The binder covered a largely helical patch on a Saccharomonospora response regulator, a protein with a CheY-like receiver domain and a winged-helix DNA-binding domain. One target helix ran through the patch, presenting small and hydrophobic side chains alongside arginine and glutamate, with loop residues and the start of another helix at the margins. The binder, a 73-residue minibinder, met this surface with its second and third helices.

Target sequence: MVATRVLALENDPGAALALRLTFERAGYEVVLSFDGQSGPRLAGEQRPDLVVVDCELLGADPRPLLDRIRDRADVPMLLLTSPHLAENGYEGADGWLARPFTGEELLAEVEALLHPAGSDRG

Starting binder sequence: SFEELIDEGIDEAVKDVDDDEDKEWLKRKMREFADEMAKKKGEKGPAFARSLIRTFRIAVAFVKDYFEEMRKR

This is the structural model for those sequences.
């Protein structure tokens, strides 16, 4: 039995630290990556249970990066969005969370993605 | 020094965290993060220290309410 592992792709150090503190306090193991290009490699190597991707790393079209991650790991992907990027690339992710959000909101969305019970989530 | 600036920044970032165990946990994690970033960047100048201190403030502000809510349970 190993701890649930989250791979977080986030290039802003403050946001990255916030994610690590939140997840570690909740009992997750966290792998941080500060660039999008390492994401697919790390998804294959680190075997995370969930991947969090900041939309700021995705550029104009998030689909190629999300597809490459999906090729390496069949796990839920949560997209962290900003207002101007909120609707882009959702087809490649299993869930999304727009800033500003709280640690509780982040963890609730992660739990829902890790444990889909067939409840309505529209 | 880098270490002195980081220690002062950590103390300031957690000054309003009420629980002593949470405060010490946060200090440990932020020190670890600072050491990781300094090693990764190969840098320990004062400007770099100040940038890390900004990240501490951002991160603690984000998690503080969550930590407090967990204590209520």
């Amino acid at each position: 039995m190993v701890a649930t592992r989250v791979l977080a792709l986030e290039n802003d150090p403050g946001a990255a630290l916030a994610l690590r503190l939140t997840f570690e306090r909740a009992g997750y193991e966290v792998v941080l990556s500060f660039d999008g290009q390492s994401g697919p490699r790390l998804a294959g190597e680190q075997r995370p249970d969930l991947v969090v991707v900041d939309c700021e790393l995705l550029g104009a079209d998030p689909r190629p990066l999300l597809d490459r991650i999906r090729d390496r790991a069949d796990v839920p992907m949560l997209l962290l969005t900003s207002p101007h990027l909120a609707e882009n690339g959702y087809e490649g992710a299993d869930g999304w969370l727009a800033r500003p959000f709280t640690g509780e909101e982040l963890l609730a969305e992660v739990e829902a993605l890790l444990h889909p019970a067939g409840s309505d989530r529209g | 020094s880098f270490e002195e600036l980081i220690d002062e920044g950590i103390d300031e970032a957690v000054k309003d965290v009420d629980d002593d165990e949470d405060k010490e946990w946060l200090k440990r994690k932020m020190r670890e993060f600072a050491d990781e970033m300094a090693k990764k960047k190969g840098e320990k100048g004062p400007a770099f220290a100040r940038s890390l201190i900004r990240t501490f403030r951002i991160a603690v502000a984000f998690v503080k309410d969550y930590f407090e809510e967990m204590r209520k349970r």

All structures and changes in binding described here were computational predictions, not experimental observations. Each variant was built from and compared with the parent, the best design up to that point. Replaced residues always belong to the binder, and the residues they touch belong to the target.

The first variant examined was Arg73→Glu, at the binder's C-terminus, where the arginine grazed target Glu104. Predicted binding was essentially unaffected. The glutamate made no lasting contact, which suggested that this terminal charge mattered little.

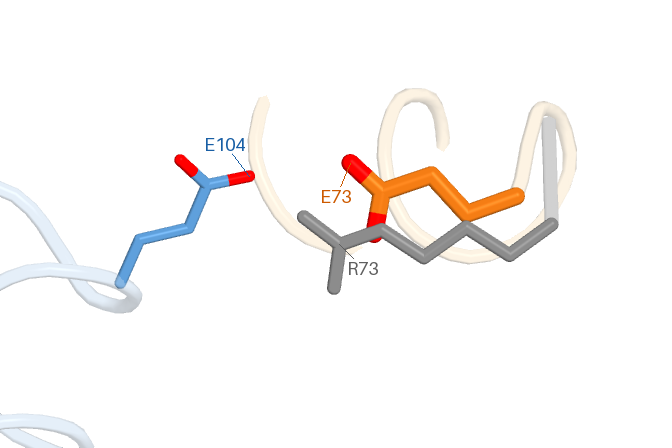
Arg73→Glu near target Glu104, with the old side chain in gray, the new one in orange and target residues in blue. The close-ups each come from a single predicted structure, whose polar contacts are dashed; the discussion ignores those that don't recur across predictions.

Glu69→Asp shortened a third-helix side chain that lay against target Glu104, like charge beside like charge. In the model, this variant performed on par with the parent. The aspartate no longer rested on Glu104 but stayed close, so any repulsion probably remained.

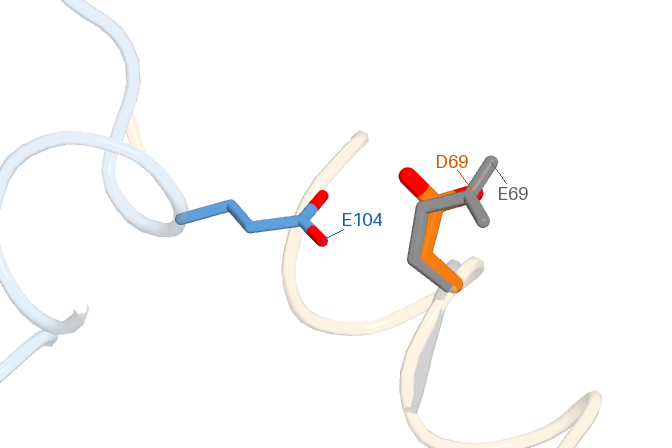
Glu69→Asp with target Glu104.

Ala59→Trp + Phe62→Gln + Glu69→Arg + Arg71→Tyr altered the third helix. Ala59 had touched target Leu17 and Ala18, while Phe62 reached Ala18, Phe101, Thr102 and Gly103. Glu69 and Arg71 sat near the like charges of Glu104 and Arg25, respectively. With these replacements, predicted affinity fell sharply, and the model could not place the binder reliably. Tryptophan may have overfilled an alanine-sized space, and glutamine offered less hydrophobic surface than the ring, but neither effect was isolated.

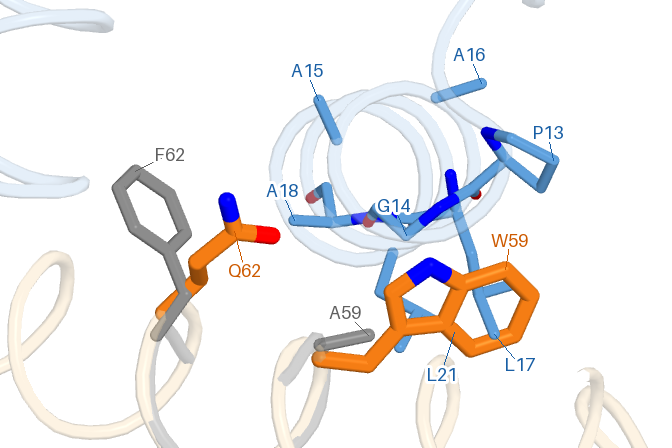
Ala59→Trp + Phe62→Gln laid onto the parent's pose, with target residues including Leu17, Ala18 and Leu21.

Leu26→Met changed a second-helix residue in contact with target Leu21. Its effect was to leave modelled binding about as it was. The methionine did not hold that contact, possibly at little cost because binder Trp25, Lys29 and Val63 also covered Leu21.

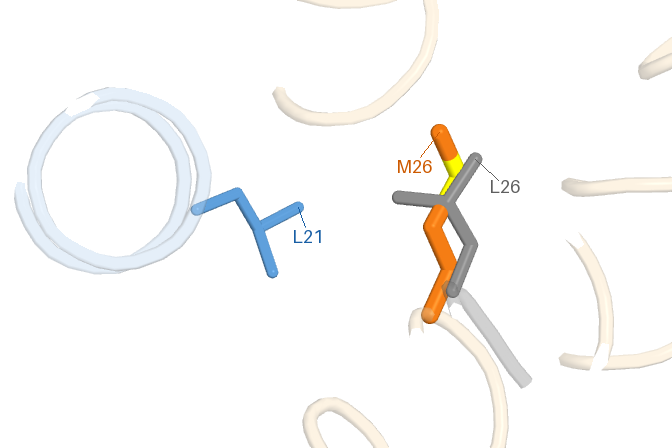
Leu26→Met with target Leu21.

Thr55→Ala trimmed a third-helix residue that lay against target Pro13 and Gly14. When it was applied, predicted binding went up. Alanine kept only the Pro13 contact, so added contact at this position was not the explanation. Alanine favors a helix more than branched threonine does, and its small size may have allowed a closer fit. In this model, binder Phe33 also reached Pro13 and Phe34 in addition to Leu17. The variant became the parent.

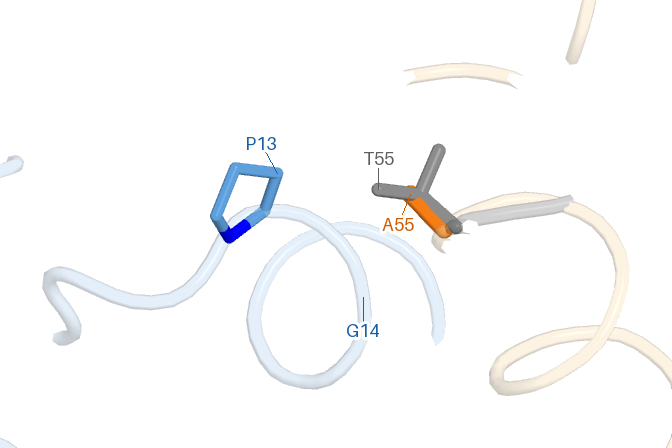
Thr55→Ala with target Pro13 and Gly14.

Phe33→Met was examined next, at the second-helix ring that now spanned target Pro13, Leu17 and Phe34. Predicted binding was diminished. Methionine kept Leu17 and picked up Arg20 but lost Pro13 and Phe34. A narrow, flexible chain apparently could not cover the same hydrophobic surface as a broad ring.

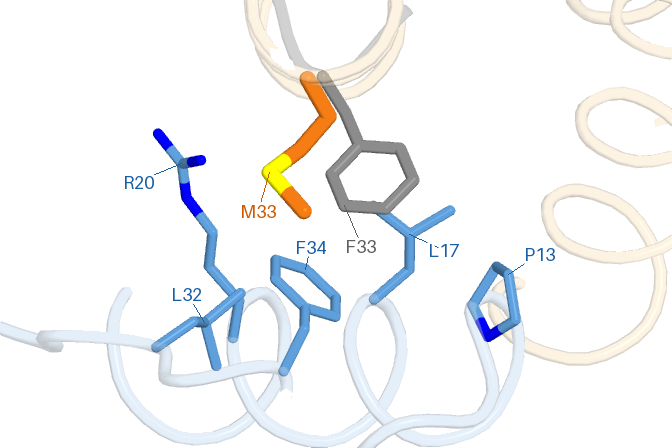
Phe33→Met with target Pro13, Leu17, Arg20, Leu32 and Phe34.

Phe67→Leu replaced a third-helix ring resting against target Arg25. The variant's computed performance matched the parent's. Leucine leaned on the same arginine, suggesting that an aliphatic side chain served about as well there.

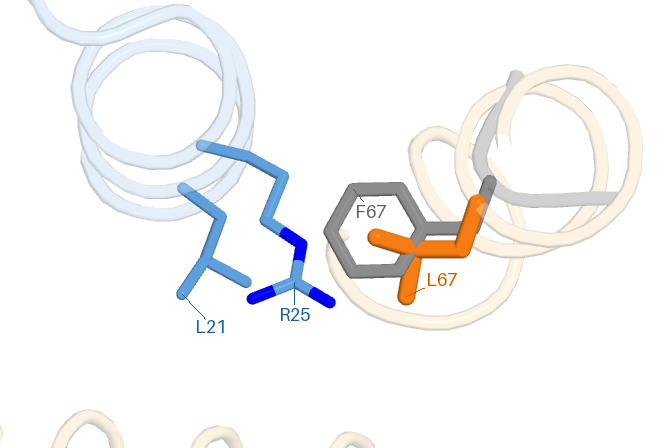
Phe67→Leu with target Leu21 and Arg25.

Lys29→Arg concerned a second-helix residue that lay along target Leu21 and formed a salt bridge with Glu24. With the binder carrying it, expected affinity held steady. Arginine preserved both interactions, presumably because it too has a hydrocarbon stem and a positive tip.

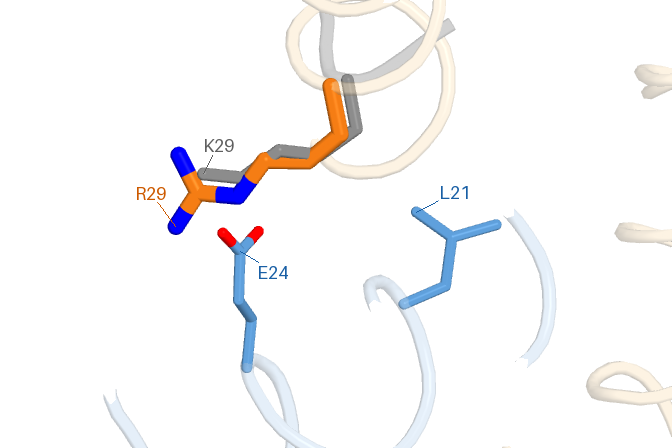
Lys29→Arg with target Leu21 and Glu24.

Asp22→Ser + Phe33→Arg + Met37→Ile + Phe62→Ala touched both interface helices. Asp22 had paired with target Arg25, Met37 had met Phe34, and the phenylalanines had covered the patches around Leu17 and Ala18. Together the replacements greatly reduced predicted binding, and no trustworthy bound arrangement emerged. Removing both rings and an ion pair, while putting a charge on a hydrophobic surface, was a plausible cause, though the shares could not be separated.

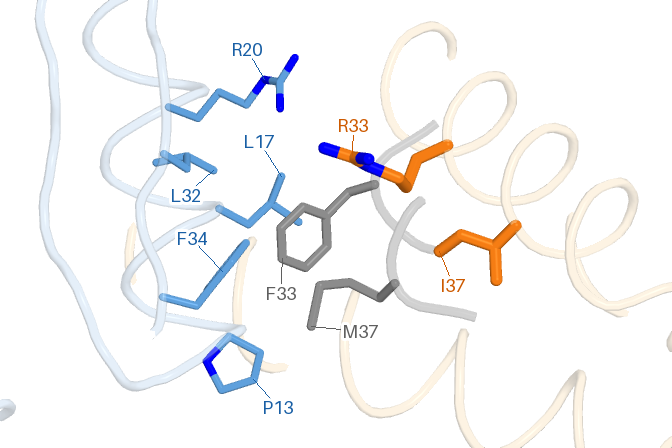
Phe33→Arg + Met37→Ile with target residues including Pro13, Leu17 and Phe34.

Lys40→Tyr changed a second-helix residue that only brushed target Phe34. With it applied, modelled binding stayed flat. The tyrosine did settle against Phe34, but extra contact at this edge seemed to be worth little.

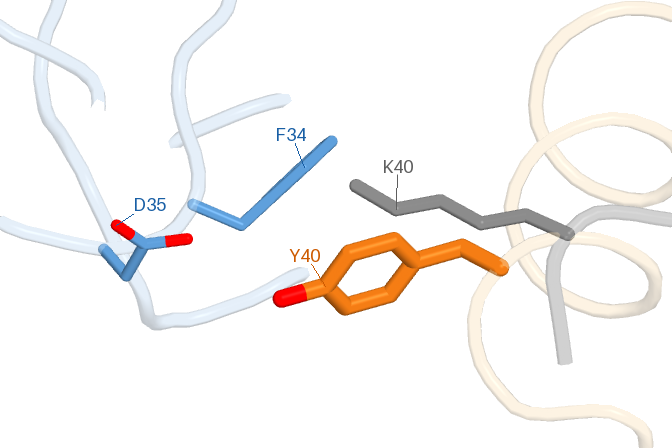
Lys40→Tyr with target Phe34 and Asp35.

Phe33→Leu returned to the ring lying across target Pro13, Leu17 and Phe34. Predicted binding was severely diminished. Leucine retained only Leu17. Like methionine, it was hydrophobic yet missed Pro13 and Phe34, which implied that the ring's reach and flat shape mattered. Its shorter chain may explain why it fared worse still.

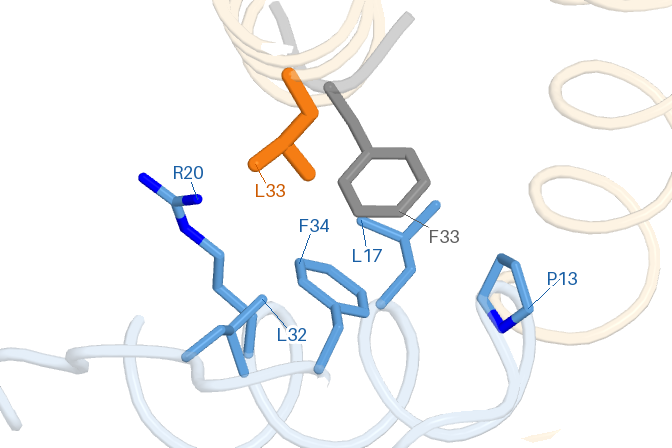
Phe33→Leu with target Pro13, Leu17, Arg20, Leu32 and Phe34.

Phe62→Leu + Val63→Ala + Phe67→Tyr + Arg71→Met reworked the third helix. Phe62 had bridged target Ala18 and the Phe101–Gly103 stretch, Val63 had met Leu21 and Thr22, Phe67 had rested on Arg25, and Arg71 had sat near that same positive charge. The variant was predicted to perform far worse than the parent. Leu62 kept only Ala18, Ala63 just skimmed Thr22, and Met71 made no stable contact. Tyr67 stayed against Arg25 and added a hydrogen bond to it, while binder Tyr66 gained Gly103. Those gains probably could not offset the hydrophobic packing lost at positions 62 and 63.

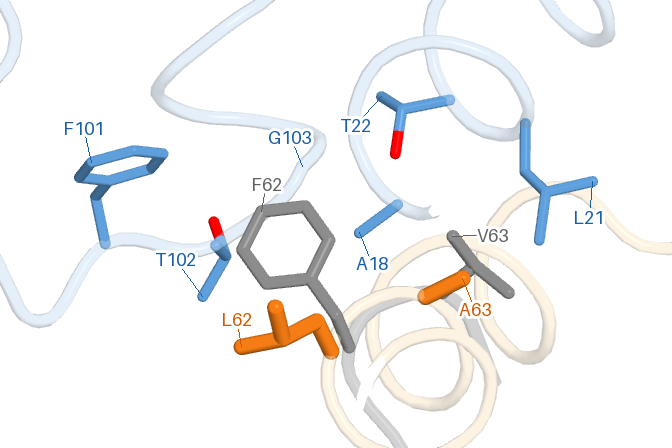
Phe62→Leu + Val63→Ala with target Ala18, Leu21, Thr22 and Phe101–Gly103.

Glu32→Arg + Met37→Gln + Lys40→Arg + Met70→Glu changed the rim of the interface. On the second helix, Glu32 had no persistent partner, Met37 touched target Phe34 and Lys40 brushed it. On the third, Met70 lay against Arg25. With this set, predicted affinity rose. Arg32 formed a salt bridge with Glu24, despite approaching the like charge of Arg20, and Glu70 formed one with Arg25. Gln37 and Arg40 both lay against Phe34. Better charge matching was a likely reason, although no replacement was tested alone. This variant became the parent, retaining Ala55.

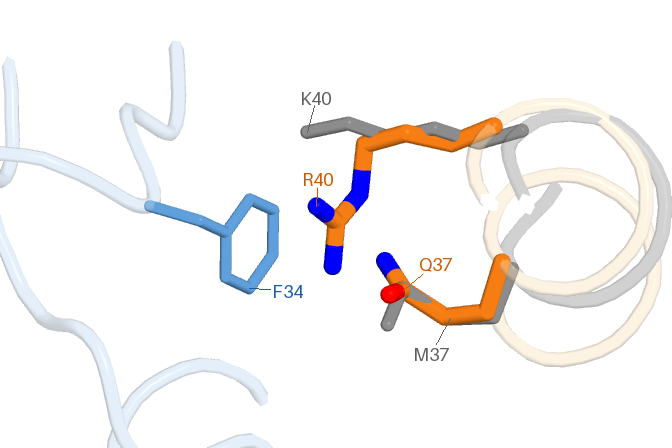
Met37→Gln + Lys40→Arg with target Phe34.

Lys23→Arg altered a second-helix residue with no regular target partner. It left computed binding much as it was. The arginine found no partner either, as might be expected of a conservative change outside the interface.

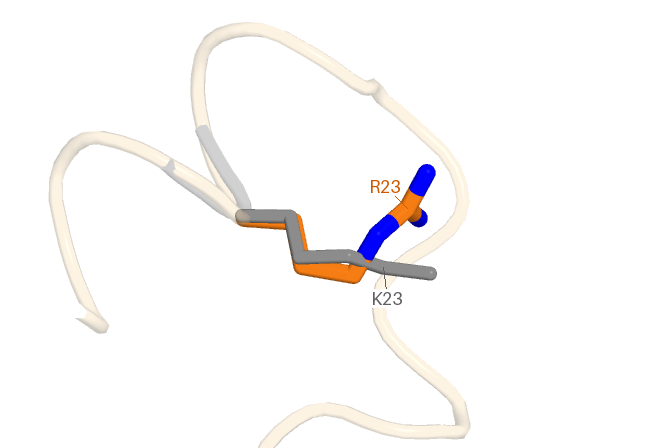
Lys23→Arg, with no target residue near enough to be drawn.

Asp22→Tyr + Trp25→Lys + Phe33→Val + Arg40→Tyr ran along the second helix. Asp22 had paired with target Arg25, and Trp25 had covered Leu21, Glu24 and Arg25. Phe33 had spanned Pro13, Leu17 and Phe34, the last shared with Arg40. When these were applied, predicted binding went down steeply, and the binder's placement became uncertain. Tyrosine at 40 had been tolerated in an earlier parent, so suspicion fell on the lost rings and on exchanging an acid for a new positive charge near Arg25.

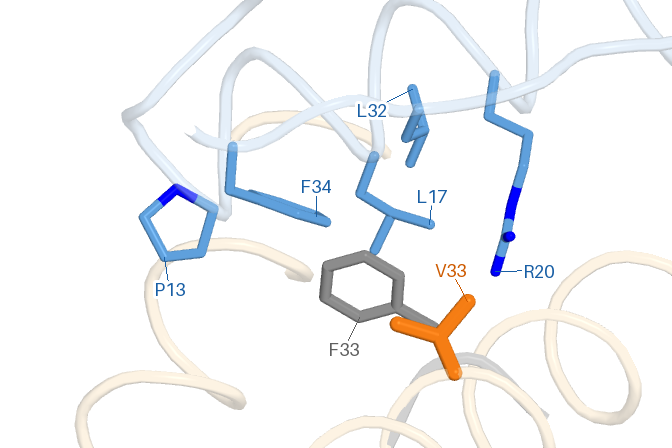
Phe33→Val laid onto the parent's pose, with target residues including Pro13, Leu17 and Phe34.

Lys29→His + Phe33→Met + Glu36→His + Arg40→Val was examined on the same helix. Lys29 and Glu36 had made salt bridges with target Glu24 and Arg20, respectively, while Phe33 covered its hydrophobic patch and Arg40 touched Phe34. Modelled binding was greatly diminished. His29 kept Leu21 but made a hydrogen bond to Glu24 in place of the ion pair. Met33 held only Leu17, and His36 and Val40 lost touch with the target. Elsewhere, binder Val63 gained Thr22 and Tyr66 gained Gly103. Met33 had already been unfavorable alone, and the broken salt bridges probably deepened the loss.

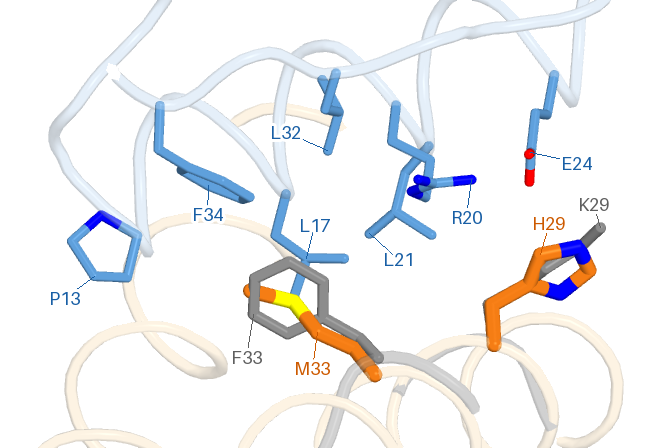
Phe33→Met + Lys29→His with target residues including Leu17, Leu21, Glu24 and Phe34.

Arg32→Tyr + Arg40→Ile + Phe62→Val + Phe67→Tyr involved both helices. Arg32 had paired with target Glu24 near Arg20, Arg40 had touched Phe34, Phe62 had spanned Ala18 and Phe101–Gly103, and Phe67 had rested on Arg25. In the prediction, the variant performed much worse than the parent. Tyr32 only grazed Arg20, Ile40 kept Phe34, and Val62 reached just Ala18. Tyr67 stayed on Arg25 and hydrogen-bonded to the Leu21 backbone, and binder Glu70 also pressed against Arg25. The shortened reach at 62 and the missing Glu24 salt bridge were the likeliest costs.

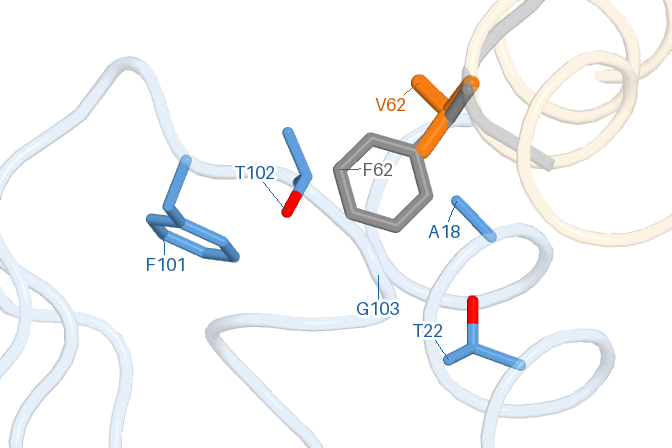
Phe62→Val with target Ala18, Thr22 and Phe101–Gly103.

Phe62→Trp + Glu69→Asp + Glu70→Ile + Arg71→Phe changed the ring between target Ala18 and Phe101–Gly103, the acid paired with Arg25, and the like charges near Glu104 and Arg25. With the binder carrying them, expected affinity fell. Trp62 touched Ala18, Leu19 and Phe101 but gave up Thr102 and Gly103. Ile70 lay against Arg25 without an ion pair, Asp69 and Phe71 made no sustained contact, and binder Tyr66 traded Arg25 for Gly103. Asp69 had been neutral earlier, so the differently seated ring and the lost salt bridge seemed more likely to be responsible.

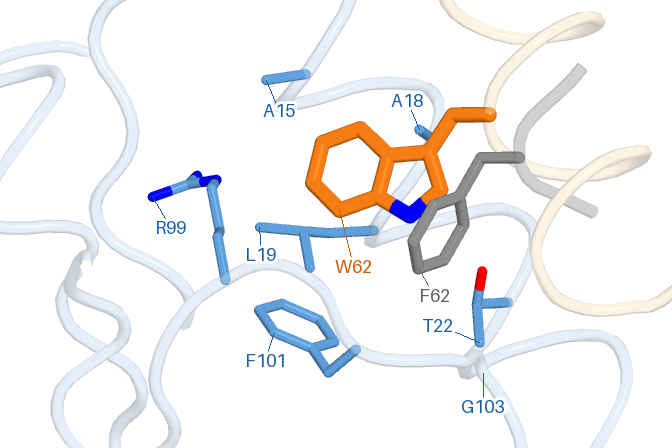
Phe62→Trp with target residues including Ala18, Leu19, Phe101 and Gly103.

Asp20→Glu lengthened a second-helix acid that did not engage the target. It left predicted binding about where it had been. The glutamate kept the same charge and likewise remained out of contact.

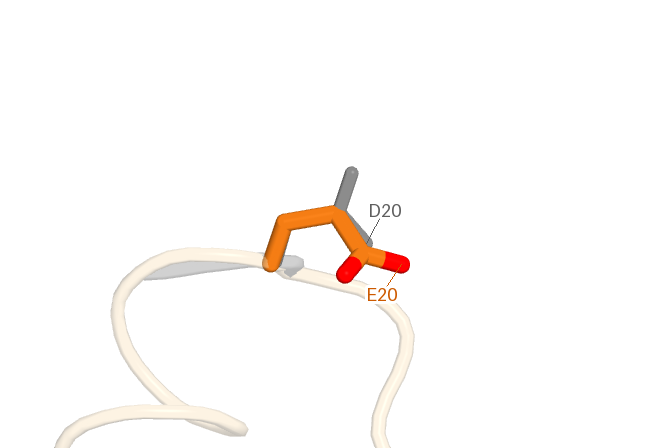
Asp20→Glu, with no target residue close enough to be shown.

The best design overall carried Glu32→Arg + Met37→Gln + Lys40→Arg + Thr55→Ala + Met70→Glu. It was predicted to bind better than the starting design, and its interface was modelled with confidence.

Final binder sequence: SFEELIDEGIDEAVKDVDDDEDKEWLKRKMRRFADEQAKRKGEKGPAFARSLIRAFRIAVAFVKDYFEEERKR

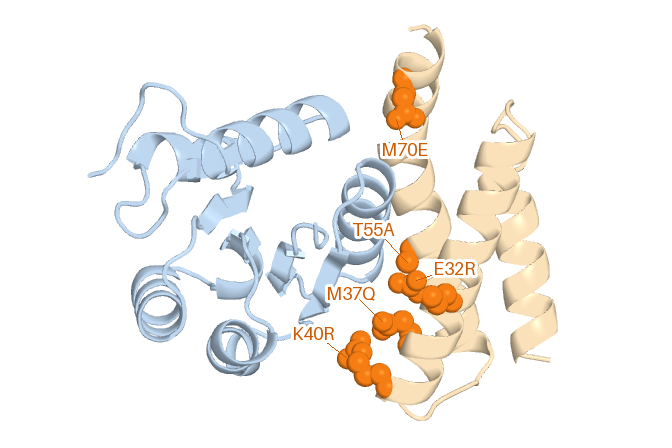
The final complex, with the target in pale blue, the binder in pale orange and side chains that differ from the start as orange spheres.

Against this target, the predictions favored a hydrophobic center with rings of the right shape. The clearest case was binder Phe33, spanning target Pro13, Leu17 and Phe34, where methionine and leucine each lowered predicted binding on their own. Phe62, joining target Ala18 to Phe101–Gly103, also looked worth keeping: every variant that replaced it did worse, although all carried other replacements. Alanine was favored over threonine at 55, facing Pro13. Binder Trp25, Phe56, Ile58, Ala59, Val63 and Tyr66 completed the packing, but their individual importance remained untested.

Around that center, the predictions favored complementary charges: binder Asp22 and Glu70 for target Arg25, Glu36 for Arg20, and Arg32 with lysine or arginine at 29 for Glu24. The support for these salt bridges came from combined replacements. Positions 20, 23, 26, 40, 67, 69 and 73 each tolerated a single replacement without predicted gain. The changes to avoid were shrinking the rings at 33 or 62 and giving up the salt bridges, since new hydrogen bonds and peripheral contacts did not rescue the modelled variants that did so.